Tuning a minibinder against a HIT domain-containing protein

The binder covers an exposed strand edge on a HIT domain-containing protein, along with a neighbouring hydrophobic patch and some flanking loops. Its first strand pairs with that edge, and its first helix lies over the patch. All structures and binding outcomes here are computational predictions, not experimental measurements.

Target sequence: MNCVYCGNLEIKERAIMKNDLAFAFLTNIPITPGHTLISPLRCIKTMEELSKRELEDIMNMRTILCAGLKKLYGEEGFNFAWNEGEMAGQSVPHFHLHIVPRKEGDSGIREYEPRKFLYRPGSREKTPESELAKMAEEIKIALDENYG

Starting binder, 66 residues: DIDEVFLAIREVVRELKPGKDSDFNVLIAYNPEDGRYYVALSIVNGDEPTYRLFRSLSQIREVFRR

Each mutant is built on the best design so far, which I call the template, and compared with it. Mutations are always in the binder.

The first mutant combines L7Y and N31A. Helix residue L7 grazes target L55, and strand residue N31 hydrogen bonds to target Y112. In the model, the mutant behaves much like the template, which stays. Y7 packs against L55 while A31 gives up the hydrogen bond, so a gain and a loss may cancel.

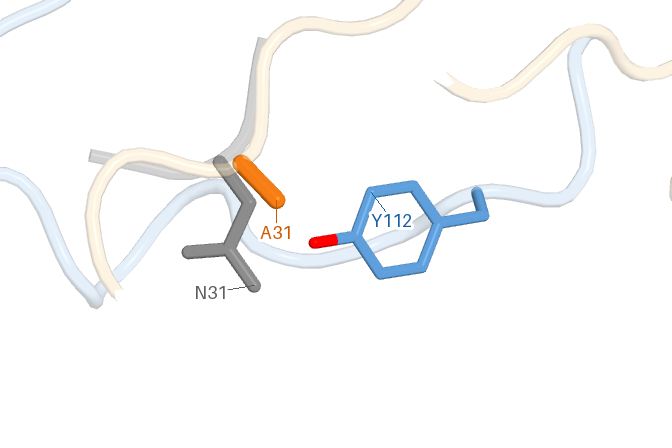
N31A beside target Y112, with the old side chain gray, the new one orange and target residues blue. Only one of the repeated predictions is pictured each time, with dashes for its possible hydrogen bonds; a bond that most other predictions lack is treated as absent in the text.

V44I alters a second-strand residue resting on target M87 and A88. According to the prediction, it makes the binder better at holding the target, so it becomes the template. I44 keeps the same partners, and its extra methyl group probably fills the space more snugly.

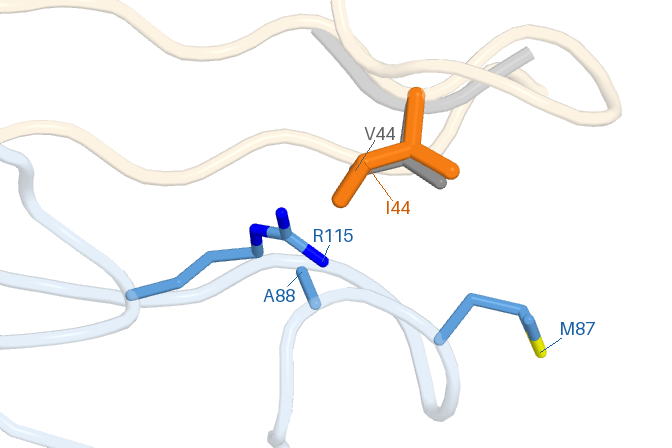
V44I with target M87, A88 and R115.

D23N sits in the pairing strand, where D23 lies against target G85, M87 and A88 and hydrogen bonds to the backbone of E86 and M87. Predicted affinity stays about level, and the template is unchanged. N23 loses the A88 contact but keeps the backbone bonds, suggesting that the charge is dispensable.

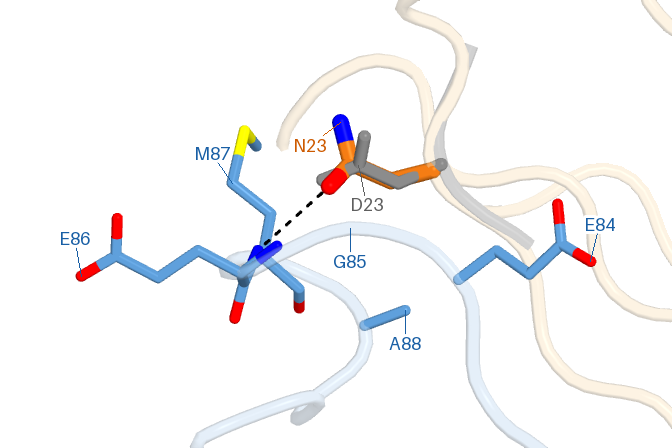
D23N with target E84 through A88.

Next come F24I and Y37F. F24 packs against target E84 and pairs with its backbone, while Y37, in the second strand, only brushes target G77, F78 and F80. The model rates this binder as likely far tighter, and both mutations join the template. I24 keeps the old contacts, and F37 has no lasting ones. Elsewhere, binder Y30 pairs with the backbone of target F78, and binder K17 forms a salt bridge with E84. A strand-favoring isoleucine may help seat the edge, but neither mutation is tested alone.

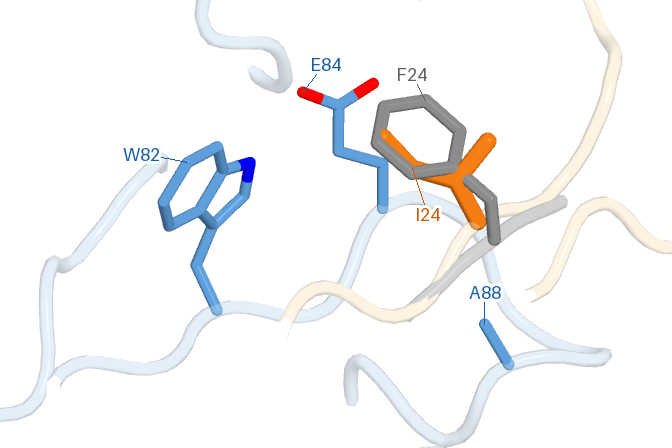
F24I with target W82, E84 and A88.

F6W and V26I touch both helix and strand. F6 nestles among target M47, M59, R62, F80, W82 and L97, and V26 pairs with and packs against W82. With these introduced, computed affinity falls, and both are dropped. I26 keeps its contacts, but W6 loses R62 and F80, so the larger ring may fit the pocket poorly.

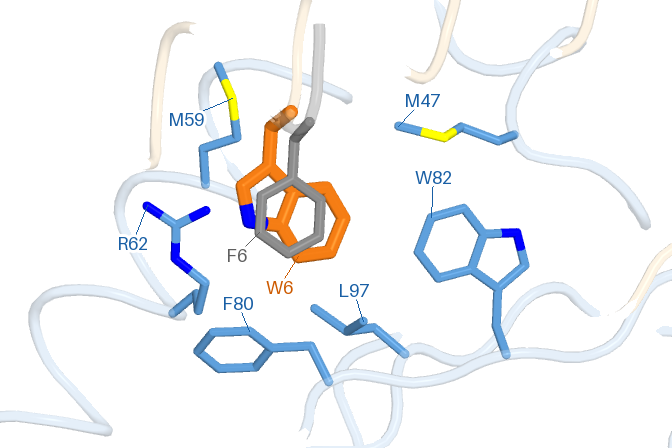
F6W with target M47, M59, R62, F80, W82 and L97.

K17Y and I28E replace the loop lysine that bridges to target E84 and a strand residue lying on target F80. Edited this way, the binder is expected to bind far less strongly, so the template stands. Y17 has no stable partner. E28 keeps the backbone pairing but puts a carboxylate against an aromatic ring, and binder F6 loses F80 and R62. Burying that charge is plausibly costly, though the lost salt bridge may also matter.

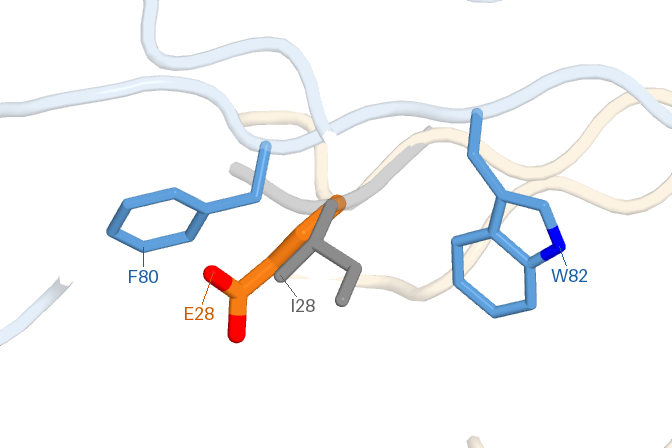
I28E with target F80 and W82.

I24H and N25Q are strand neighbours. I24 lies on target E84, while N25 hydrogen bonds to target N83 and the A88 backbone. This mutant behaves as a weaker binder in the model and is set aside. H24 gains a hydrogen bond to E84, but binder K17 loses its salt bridge there, and the longer Q25 no longer bonds to N83. Either disruption could be responsible.

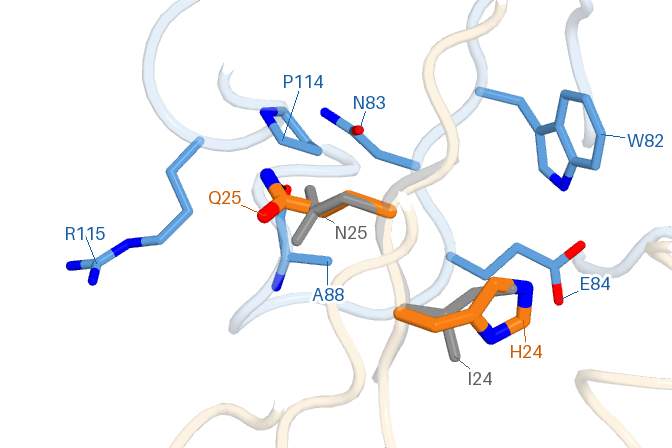
N25Q and I24H with target W82, N83, E84, A88, P114 and R115.

D3Y comes with the reversion I44V. Helix residue D3 forms a salt bridge with target R62, and I44 rests on target M87 and A88. The prediction has the binder holding on about as well as before, so the template remains. Y3 packs against target L55 and M59, perhaps making up for the lost bridge and for V44 losing its packing.

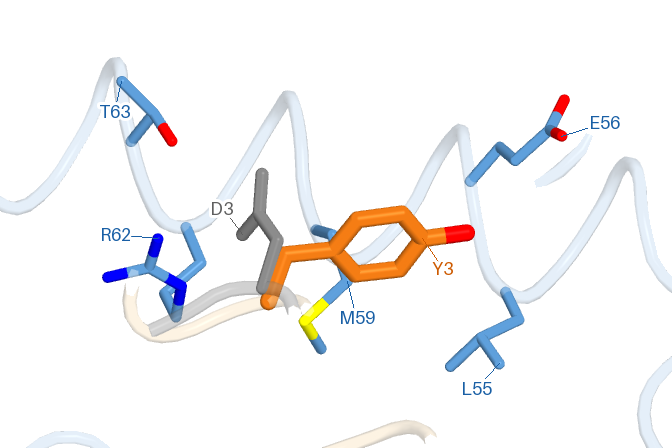
D3Y with target L55, E56, M59, R62 and T63.

Now L7Y is combined with A29D and N31I. L7 packs against target L55, while on the strand A29 skims target F78 and N79, and N31 skims target E76. Predicted affinity goes up, and all three enter the template. Y7 reaches both L55 and M59, D29 hydrogen bonds to N79, and I31 remains peripheral. The wider packing and the new bond are both plausible causes, but neither is isolated.

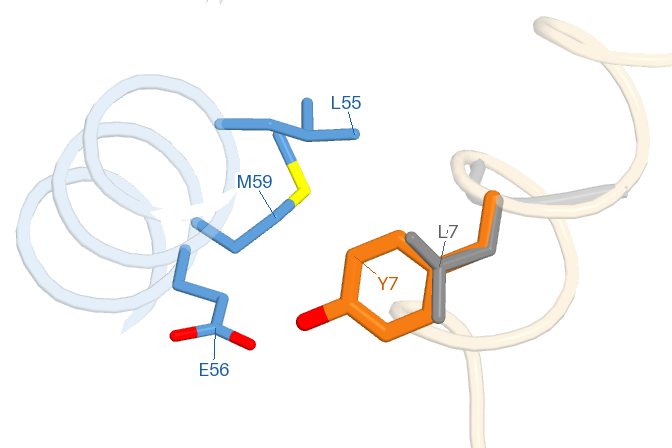
L7Y with target L55, E56 and M59.

Another mutant carries D3N, E33D and R66S. D3 touches target M59 and bridges to target R62, whereas binder loop residues E33 and R66 have no regular partners. The model puts it roughly on par with the template, which is kept. N3 hydrogen bonds to R62, D33 forms a salt bridge with target K70, and S66 stays clear. Trading these probably exposed polar contacts seems to matter little.

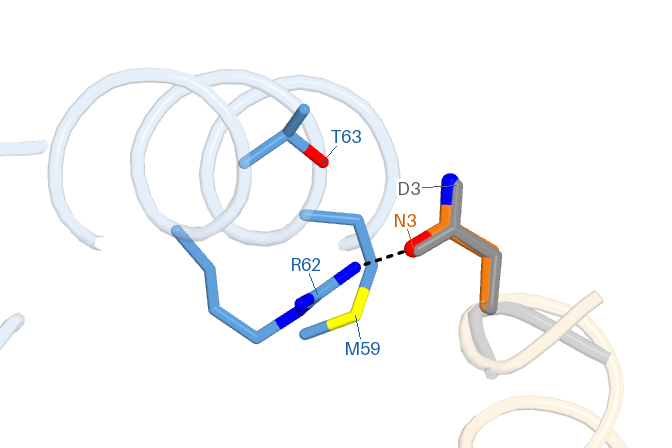
D3N with target M59, R62 and T63.

Y7K, I24D and L27I change three packing residues. Y7 covers target L55 and M59, I24 lies on target E84, and L27 fits among target N79, Y112, P114 and F117. With these introduced, modelled affinity falls sharply, and none is kept. K7 hardly reaches L55, D24 puts a negative charge beside E84, and I27 retains only F117. Binder N25 also loses its hold on target A88. Repulsion and lost packing could both contribute.

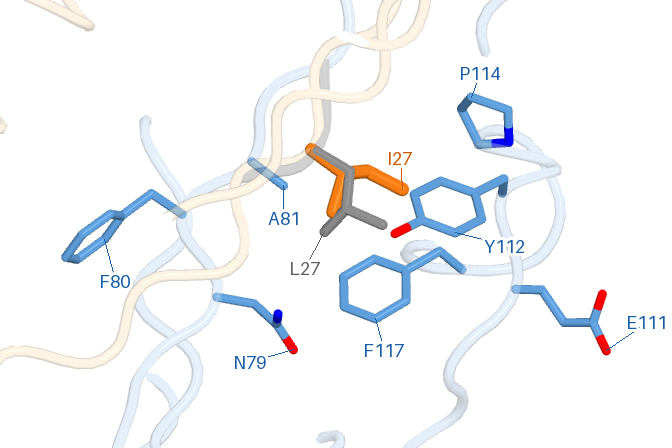
L27I with target N79, F80, A81, E111, Y112, P114 and F117.

D3N and E33D return with I24V. In the template, D3 bridges to target R62, E33 has no settled partner, and I24 lies on target E84. This version is expected to bind about as strongly, leaving the template in place. N3 again bonds to R62 and D33 to target K70. V24 preserves both pairing and packing, so a smaller branched residue seems sufficient.

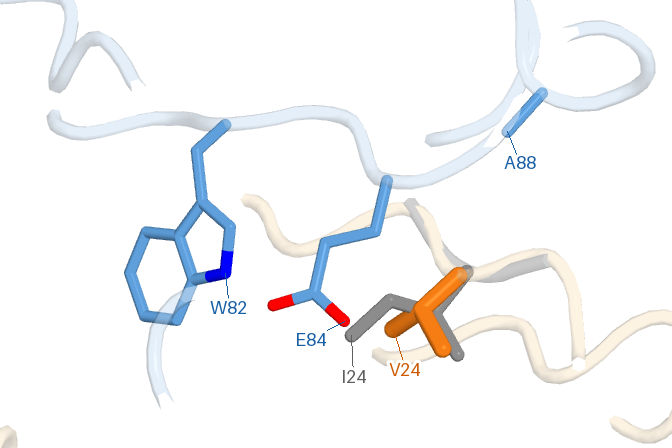
I24V with target W82, E84 and A88.

P49V changes a binder loop residue that just grazes target R115. The mutant behaves as the template's equal in the model and is not adopted. V49 does pack against R115, but contact with a flexible arginine at the rim probably adds little.

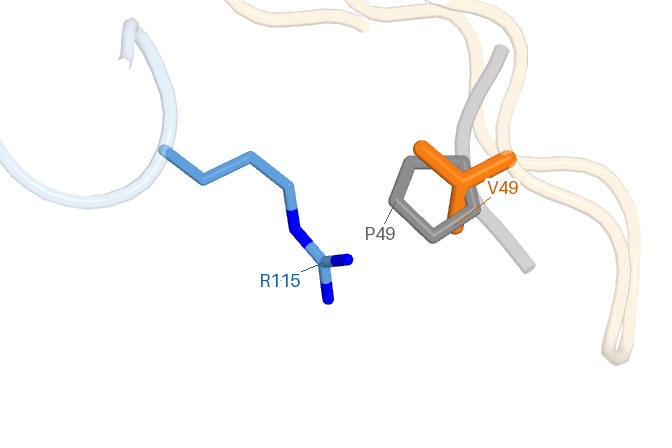
P49V with target R115.

F6L swaps the helix ring that sits among target M47, M59, R62, F80, W82 and L97. According to the prediction, the binder becomes worse at holding the target, so F6 stays. L6 reaches only M59. Taken with the tryptophan mutant, this suggests that the pocket needs the size and shape of phenylalanine as well as its hydrophobicity.

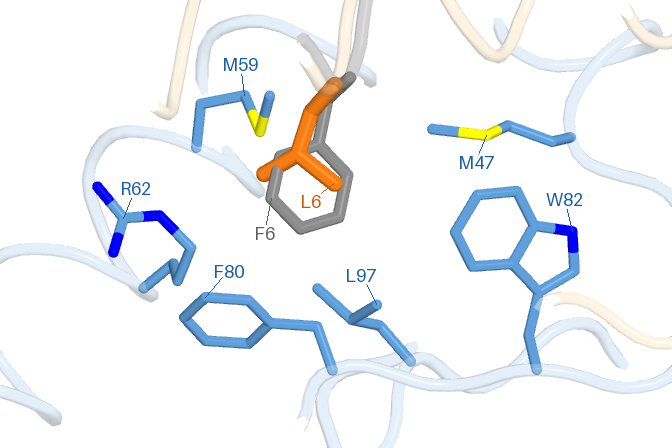
F6L with target M47, M59, R62, F80, W82 and L97.

I24V is now paired with the reversion I31N. I24 lies on target E84, and I31 brushes target E76 and G77. Predicted affinity is essentially unchanged, as is the template. V24 keeps its contacts and N31 only grazes E76, which suggests that I31 contributed little to the earlier gain.

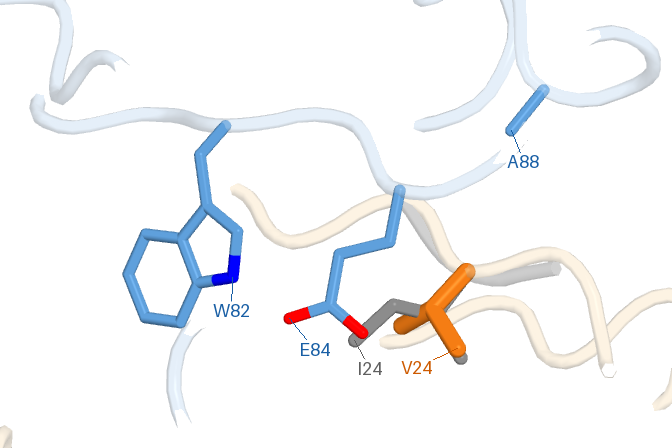
I24V with target W82, E84 and A88.

R10K, R14K and I24L are all conservative swaps. Helix residue R10 hydrogen bonds to the backbone of target M47, E48 and L50, R14 bridges to E48, and I24 lies on target E84. The computed result is likely a match for the template, which carries on. K10 keeps only the L50 bond but packs against M47, L50 and L55. K14 touches E48 without a salt bridge, and L24 retains the old contacts. These particular arginine bonds appear replaceable.

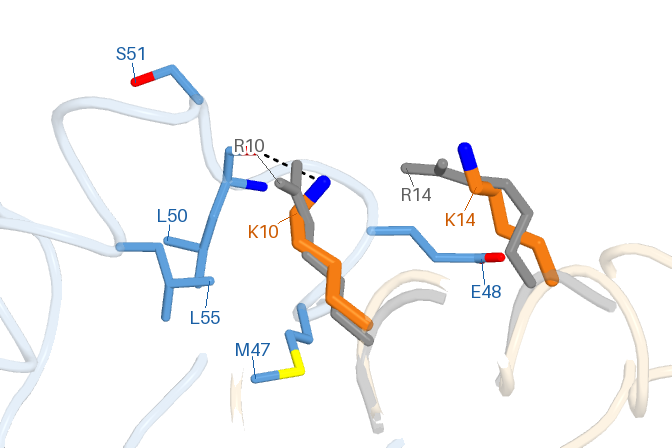
R10K and R14K with target M47, E48, L50, S51 and L55.

I24V, V26F and L27Y run along the pairing strand, where I24 meets target E84, V26 meets target W82, and L27 fits among target N79, Y112, P114 and F117. With these introduced, predicted affinity holds about steady, and the template stays. V24 keeps only its backbone pairing, F26 extends to E84, and Y27 retains the leucine's partners while hydrogen bonding to N79. There seems to be room for aromatics here, with no evident net benefit.

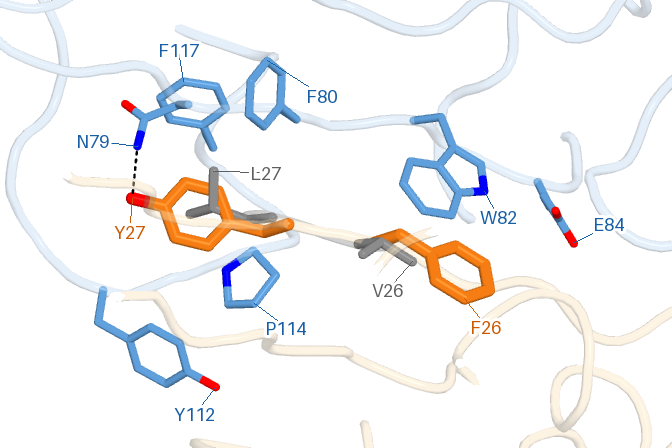
L27Y and V26F with target N79, F80, W82, E84, Y112, P114 and F117.

The best design overall therefore carries L7Y, F24I, A29D, N31I, Y37F and V44I. It is predicted to bind far better than the start, with a confidently modelled interface.

Final binder: DIDEVFYAIREVVRELKPGKDSDINVLIDYIPEDGRFYVALSIINGDEPTYRLFRSLSQIREVFRR

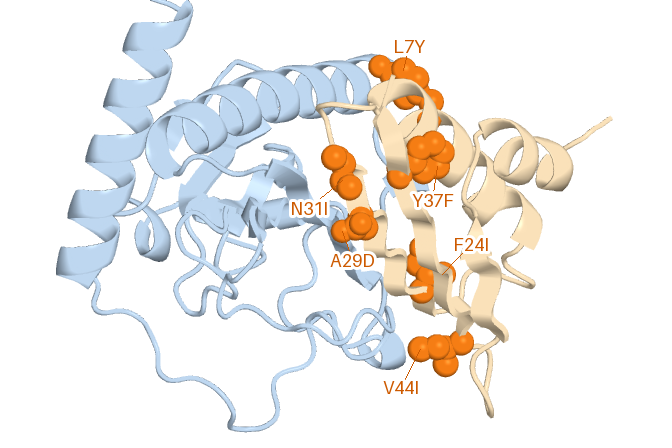
The final complex, with the target pale blue, the binder pale orange and side chains that differ from the start as orange spheres.

For this target, the predictions favor a strand whose positions 24, 26, 28 and 30 pair with the backbone of target E84, W82, F80 and F78. Its side chains do best as isoleucine, valine or leucine at 24, hydrophobic at 26 and 28, asparagine at 25, and leucine or tyrosine at 27. The clearest single-residue preferences are phenylalanine at 6, for the pocket around target F80 and W82, and isoleucine over valine at 44, against target M87 and A88. Y7, D29 and F37 are worth keeping, though each arrived with other mutations. Binder positions 3, 31, 33 and 49 look forgiving, and lysine can replace arginine at 10 and 14.

The predictions argue against resizing F6. More tentatively, since these changes came in combinations, they also argue against acids facing target F80 or E84, lengthening N25, isoleucine at 27, and giving up the packing at 7 or the K17 salt bridge.